# Mutating an antibody Fv against an ACT domain-containing protein

The target was an ACT domain-containing protein from the Telluria group, possibly a single domain of it: MPIPAPPRYSGSMELHEKIFRLRVERDVATATMETVLAVLRRGGLGLHSLSMAPGRHGVDVHVRVQADAPEPLLLCRLRLCNIIGVLKIRELPSAPDRRT

The starting Fv, numbered sequentially along each chain: VH: QVQLTESGPGLVAPSQSLSITCTVSGFSLEDYLVHWVRQPPGKGLEWLVVIITDDYAMYNSALKSRLSISKDNSKSQVFLKMNSLQTDDTAMYYCARGMHFDYWGQGTTLTVSS VL: DIELTQSPATLSVTPGDSVSLSCRASQSVGYNLHWYQQKSHESPRLLIKYASRLESGIPSRFSGSGSGTDFTLSINSVETEDFGMYFCQQSVDLPLTFGGGTKLEIK

Predicted structure:
């Protein structure tokens, strides 16, 4: 009856995380966010959280994404910059990692 | 408002290194990607590199072994180094912003000649 | 690498003529195709982004169309200030690549 434990996922046990702040063009915000989410999904990224609020020159979007290696997060930024409707993007600093 | 300005040595001998600087104003290097693009005299445009973070860049693979890029966000500067210069590296060197390049610097000419 | 092929290499026209410039990609770039003008001794200037979106400050006589592999830049009623080089550029894959250009010159 006991099912053997799966092998541990080697070399990628640490979770890498980035917070991106995007400014999204107001008139196409829905279609733009659909594309943003598609980039995250195709990149195999974990979506931790997503928030949106109106800003002066567009919609301000904060997205917290996670991966088991740093390279997918770097590629993610490049791909997000290429989306029609993403006006600019910045990586925000992470809080100090003492949240336990 | 938005401005990019390249500065470099002008004339360099073969086998030496190029160091050029792009100084930006009107935007933060944390908000926009900056690329280097070159144009040999009378020819088309060739993309060289994009700097993504302080520690990560993506290079044109044909030139990757000779290029390095870095930036200083507090000085609003991007730095390009190219090693082992040859005469066919003679070109105008531009920095440009974005993925569709909405702003370009005026360019700096590099001549590689003995 | 994605190769962009522009045609014709040169267009000779009289001011007031309407023209179309072609850019063809070796594989699909979707809508991630951008157009630039470059006059002698100047930096490139963005005209059209994402195949068809006119950049702010660019005259409405410029327009772009197409998707995938075949793209067109159109100039309705060419003015004397429009003579120069025109380049297309794709942003879907690295290396970013440019077309070889079309020279628009006065007949």
């Amino acid at each position: 009856m006991p099912i053997p434990a799966p092998p541990r996922y080697s070399g990628s046990m640490e979770l890498h995380e980035k917070i991106f702040r995007l400014r999204v063009e107001r008139d196409v915000a829905t279609a733009t966010m659909e594309t943003v989410l598609a980039v995250l999904r195709r990149g195999g990224l974990g979506l931790h959280s997503l928030s949106m609020a109106p800003g002066r020159h567009g919609v301000d979007v904060h997205v917290r994404v996670q991966a088991d290696a740093p390279e997918p997060l770097l590629l993610c930024r490049l791909r997000l910059c290429n989306i029609i409707g993403v006006l600019k993007i910045r990586e925000l600093p992470s809080a100090p990692d003492r949240r336990t | 408002q938005v401005q990019l300005t390249e500065s470099g040595p002008g004339l360099v001998a073969p086998s030496q290194s190029l160091s050029i600087t792009c100084t930006v104003s009107g935007f933060s290097l944390e908000d926009y990607l900056v690329h280097w693009v070159r144009q040999p005299p009378g020819k088309g445009l060739e993309w060289l590199v994009v700097i993504i973070t302080d520690d990560y860049a993506m290079y044109n693979s044909a030139l990757k072994s000779r290029l390095s890029i870095s930036k200083d966000n507090s000085k609003s500067q991007v730095f390009l180094k190219m090693n082992s210069l040859q005469t066919d590296d003679t070109a105008m060197y531009y920095c440009a912003r974005g993925m569709h390049f909405d702003y370009w610097g005026q360019g700096t000419t590099l001549t590689v000649s003995s | 690498d994605i190769e962009l092929t522009q045609s014709p290499a040169t267009l000779s026209v009289t001011p007031g003529d309407s023209v179309s410039l072609s850019c063809r990609a070796s594989q699909s770039v979707g809508y991630n195709l951008h157009w630039y003008q470059q006059k002698s001794h100047e930096s490139p200037r963005l005209l059209i982004k994402y195949a068809s979106r006119l950049e702010s400050g660019i005259p409405s006589r410029f327009s772009g169309s197409g998707s995938g592999t075949d793209f067109t830049l159109s100039i309705n009623s060419v003015e004397t200030e429009d003579f120069g080089m025109y380049f297309c550029q794709q942003s879907v894959d690295l290396p970013l690549t440019f077309g070889g250009g079309t020279k628009l010159e006065i007949k």

Every structure and every effect on binding described here came from computation rather than experiment.

## The light chain around target N82

Step 1 combined heavy-chain Y32F with light-chain Y50T+S91R+L94I and ranked far worse than the starting design. Originally, heavy-chain Y32 lay against target K88. In the light chain, Y50 covered target N82, I83 and I84, S91 hydrogen-bonded to N82, and L94 touched target L78. The variant could not be placed reliably on the target. Shrinking the tyrosine or crowding N82 with an arginine may have hurt, but no single mutation could be blamed.

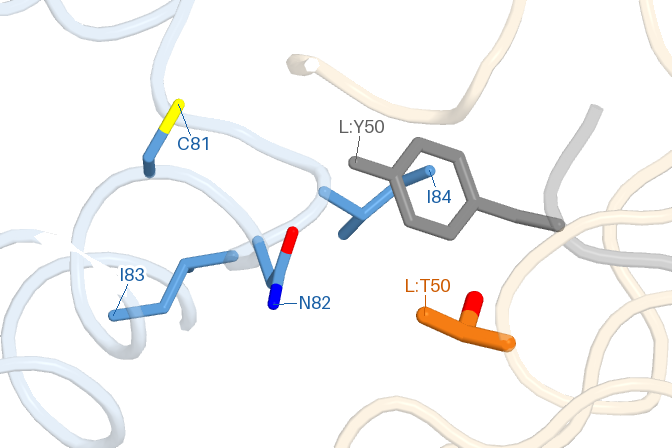
Light-chain Y50T beside target C81, N82, I83 and I84, with the old side chain gray, the new one orange and target residues blue. Dashes in these pictures mark polar contacts in a single prediction; the text follows the consensus of the predictions, so the two can differ.

Step 2 combined heavy-chain Y32F with light-chain Y31L+N32Y+S91T, and predicted affinity was higher. Light-chain L31 settled against target I84, where the tyrosine had made no lasting contact, and light-chain Y32 packed against target N82, which the asparagine had only grazed. Light-chain T91 preserved the hydrogen bonds to N82, and heavy-chain F32 stayed on target K88. Nearby, heavy-chain D31 gained a backbone-to-backbone hydrogen bond with target I89. Fuller coverage of N82 and I84 plausibly helped, although the credit belonged to the whole set. This design became the incumbent.

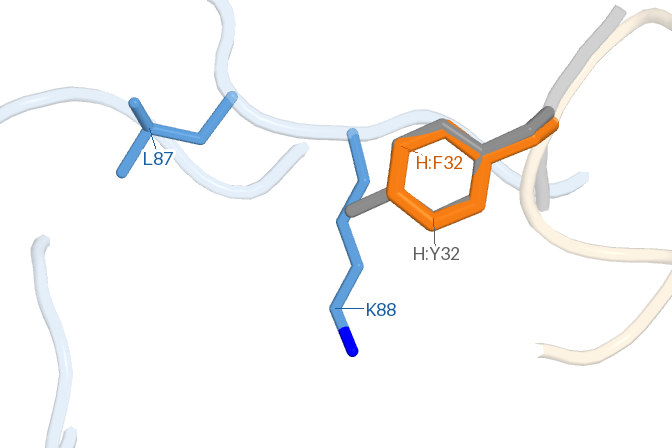
Heavy-chain Y32F beside target L87 and K88.

## CDR-H3 on the target helix

Step 3, heavy-chain M99F, ranked worse than the incumbent. Like the methionine, the phenylalanine rested on the helical target residues L78, C81 and N82. Light-chain Y32 gained contact with target I84, but heavy-chain D31 lost its salt bridge to target K88 and its backbone bond to I89. The rigid ring may have fitted only by shifting neighboring parts of the interface.

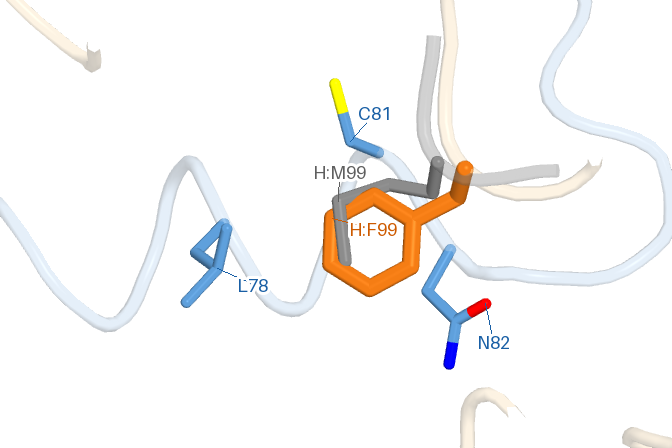
Heavy-chain M99F with target L78, C81 and N82.

With heavy-chain M99Q in step 4, predicted affinity was far lower. Glutamine still reached target C81 and N82 but lost L78. Because it is about as long as methionine, the likely problem was its polar amide, a poor partner for a leucine.

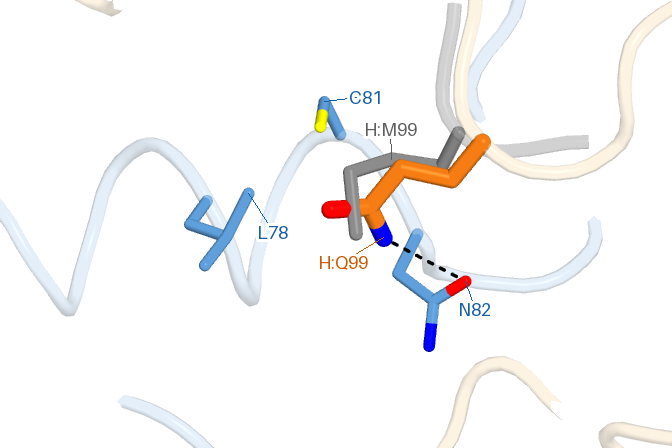
Heavy-chain M99Q with target L78, C81 and N82.

## CDR-H1 and CDR-H2 beside the strand and helix

Step 5 introduced heavy-chain F32W and ranked worse. The phenylalanine had lain against target K88, whereas the tryptophan merely brushed target R77. The backbone bond between heavy-chain D31 and target I89 also disappeared. Both tyrosine and phenylalanine had kept contact with K88, suggesting that this site accommodated a single ring more easily than an indole.

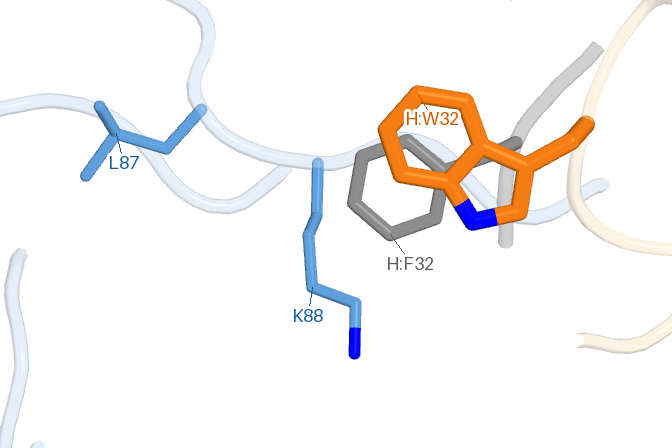
Heavy-chain F32W beside target L87 and K88.

Step 6 introduced heavy-chain T53S and ranked better. The threonine had made only glancing contact with target K18 and E91, and the serine made equally faint contact with target L74. Serine keeps the hydroxyl and drops a methyl group, but these contacts did not explain the gain. The mutation was carried forward in the new incumbent.

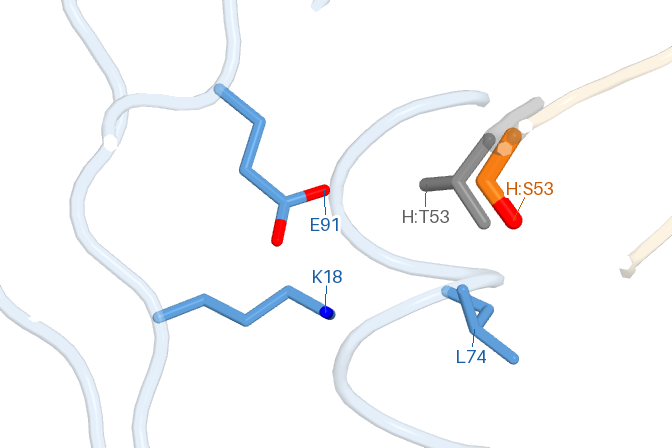
Heavy-chain T53S with target K18, L74 and E91.

## The helix face and its flanks

In step 7, heavy-chain M99F was tried on this new background, and predicted affinity was again lower. The ring retained target L78, C81 and N82, and light-chain Y32 again picked up target I84. Heavy-chain D31 lost the same links to target K88 and I89, and heavy-chain E30 also stopped packing against target R90. The repetition supported the idea that a ring on the helix disturbed CDR-H1 along the strand.

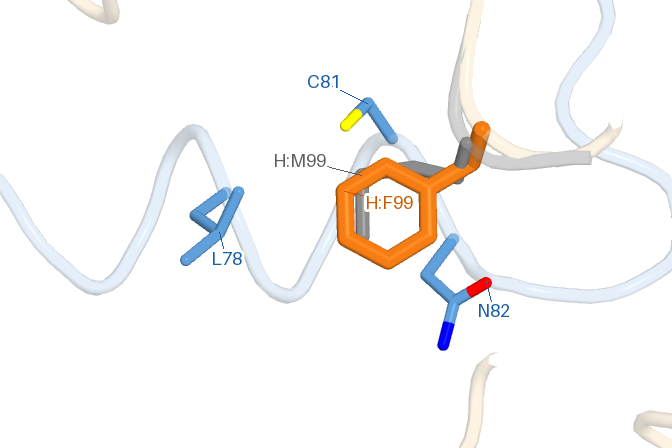
Heavy-chain M99F beside target L78, C81 and N82.

Step 8, heavy-chain E30Y+D31A+L33D with light-chain Y50F, ranked far worse. In the incumbent, heavy-chain E30 formed a salt bridge with target R90, heavy-chain D31 paired with both K88 and R90, and heavy-chain L33 sat on target R77, L78 and C81. Light-chain Y50 lay on target I84 and hydrogen-bonded to the backbone of N82. No dependable binding geometry emerged for the variant. It removed the salt-bridging acids and the tyrosine hydroxyl while putting a charge at a largely nonpolar site, and these effects could not be separated.

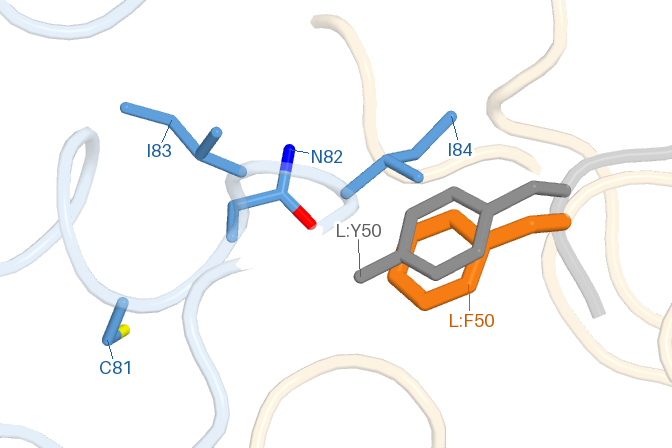
Light-chain Y50F with target C81, N82, I83 and I84.

Step 9 joined heavy-chain E30D+M58V to light-chain Y50K+T91Y and gave far lower predicted affinity. The modelled complex was again too uncertain to read. The heavy-chain mutations shortened side chains that had reached target R90 and L75, respectively. The light-chain mutations placed a charge beside target I84 and a bulky ring where threonine had hydrogen-bonded to N82. Any of these could have contributed.

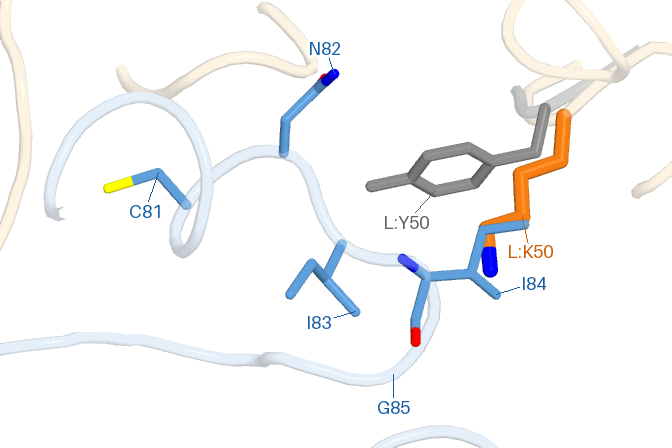
Light-chain Y50K, overlaid on the earlier design's pose, with target C81 through G85.

Heavy-chain M99I, in step 10, ranked far worse. Isoleucine touched the same target residues as methionine, L78, C81 and N82, yet the backbone bond from heavy-chain D31 to target I89 was lost. Hydrophobicity alone was apparently insufficient, and branching close to the backbone may have kept isoleucine from following the surface as methionine did.

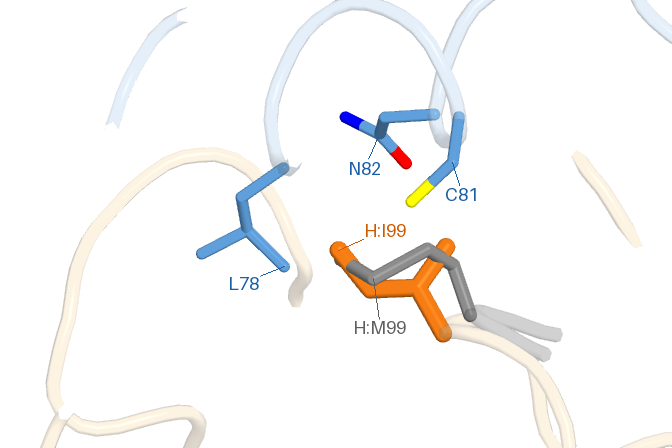
Heavy-chain M99I with target L78, C81 and N82.

After heavy-chain L33F in step 11, predicted affinity was far lower. The phenylalanine kept the leucine's contacts with target R77, L78 and C81, but heavy-chain I52 no longer packed against R77. That modest change did not fully explain so large a drop, though it hinted at crowding.

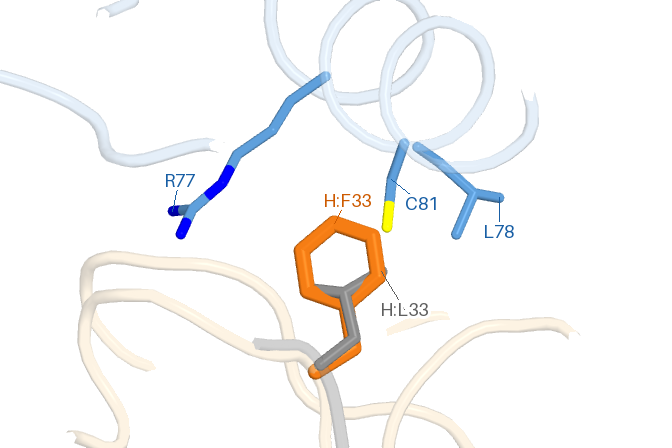
Heavy-chain L33F with target R77, L78 and C81.

Step 12, heavy-chain L33W, also ranked far worse. Where leucine had nestled against target R77, L78 and C81, tryptophan left the Fv without a trustworthy placement. Together, the two aromatic variants suggested a space sized for leucine.

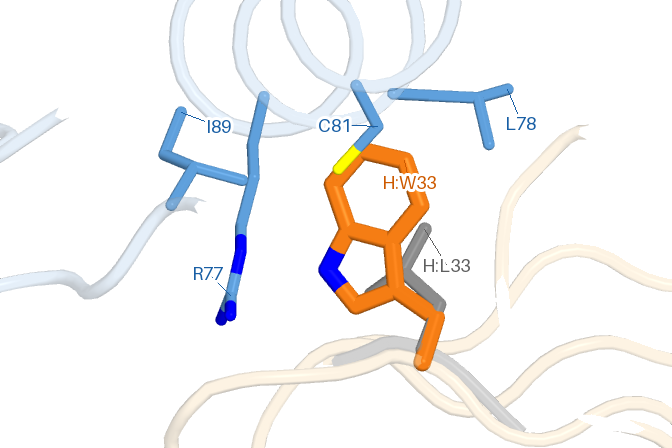
Heavy-chain L33W, overlaid on the earlier design's pose, with target R77, L78, C81 and I89.

Step 13 made heavy-chain M99Y, and predicted affinity was far lower. Contacts with target L78, C81 and N82 persisted, but heavy-chain E30 lost its packing on target R90, and heavy-chain D31 lost its K88 salt bridge and I89 backbone bond. Phenylalanine had caused the same losses at less cost, so the added hydroxyl may have been unfavorable against this mostly nonpolar patch.

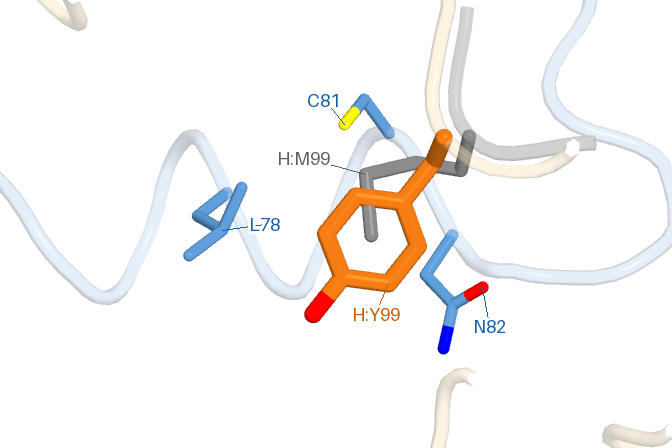
Heavy-chain M99Y with target L78, C81 and N82.

## CDR-H1 along the target strands

Step 14 made heavy-chain D31W, and predicted affinity was higher. The aspartate had packed against target K88 and formed salt bridges with K88 and R90. Tryptophan gave up the charge pairing but spread across target R21, K88, I89 and R90, keeping the backbone bond to I89. Lysine and arginine have long hydrocarbon stems that can support an aromatic ring, so broader packing probably outweighed the lost salt bridges. This variant became the incumbent.

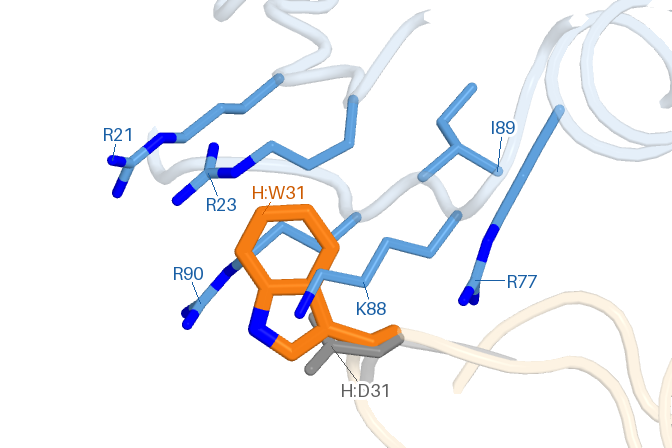
Heavy-chain D31W with target R21, R23, R77, K88, I89 and R90.

## CDR-H2 at target L78

Step 15, heavy-chain V50P, ranked far worse. Valine and proline both touched target L78, so the contacts offered no explanation. Proline restricts the backbone and removes its amide hydrogen, which may have strained the base of CDR-H2.

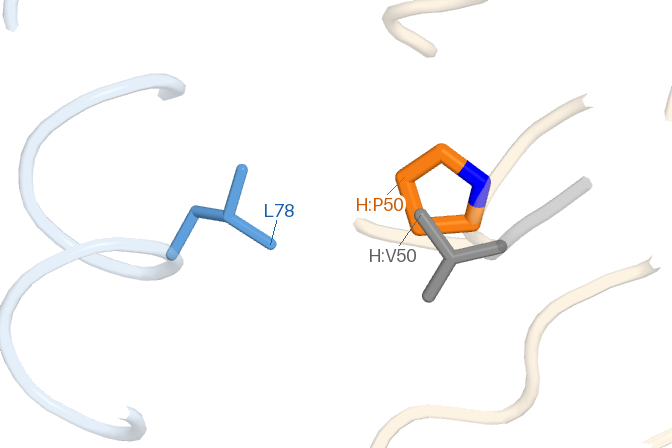
Heavy-chain V50P beside target L78.

## The whole interface

The best design was the incumbent from step 14, carrying heavy-chain D31W+Y32F+T53S and light-chain Y31L+N32Y+S91T. It ranked far better than the start, and its interface was predicted with confidence.

Its sequence: VH: QVQLTESGPGLVAPSQSLSITCTVSGFSLEWFLVHWVRQPPGKGLEWLVVIISDDYAMYNSALKSRLSISKDNSKSQVFLKMNSLQTDDTAMYYCARGMHFDYWGQGTTLTVSS VL: DIELTQSPATLSVTPGDSVSLSCRASQSVGLYLHWYQQKSHESPRLLIKYASRLESGIPSRFSGSGSGTDFTLSINSVETEDFGMYFCQQTVDLPLTFGGGTKLEIK

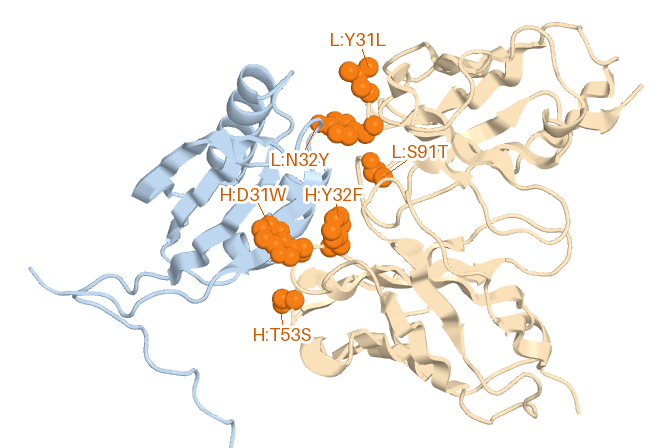
The final complex, with the target pale blue, the binder pale orange and side chains that differ from the start as orange spheres.

On the target helix, the predictions favored medium-sized nonpolar side chains. Heavy-chain L33 and M99 covered target L78 and C81 and outranked every replacement tried. Heavy-chain V50 and light-chain L94 also met L78, while heavy-chain Y56 and M58 covered target L74 and L75.

Along the strands, they favored a broad aromatic at heavy-chain 31, with its backbone bonded to target I89, and a single ring at heavy-chain 32 against K88. The acidic heavy-chain E30 remained paired with target R90. At the periphery, serine outranked threonine at heavy-chain 53, for unclear reasons.

Around target N82 and I84, the favored light-chain arrangement combined packing from L31, Y32 and Y50 with hydrogen bonds from Y50 and the small T91, while R53 formed a salt bridge to target E25. None of these light-chain positions was tested alone.

The predictions disfavored aromatic, branched or polar replacements at heavy-chain 99, rings at heavy-chain 33, tryptophan at heavy-chain 32 and proline at heavy-chain 50. Every combination that replaced light-chain Y50 also ranked far worse, although that mutation's own share was never isolated.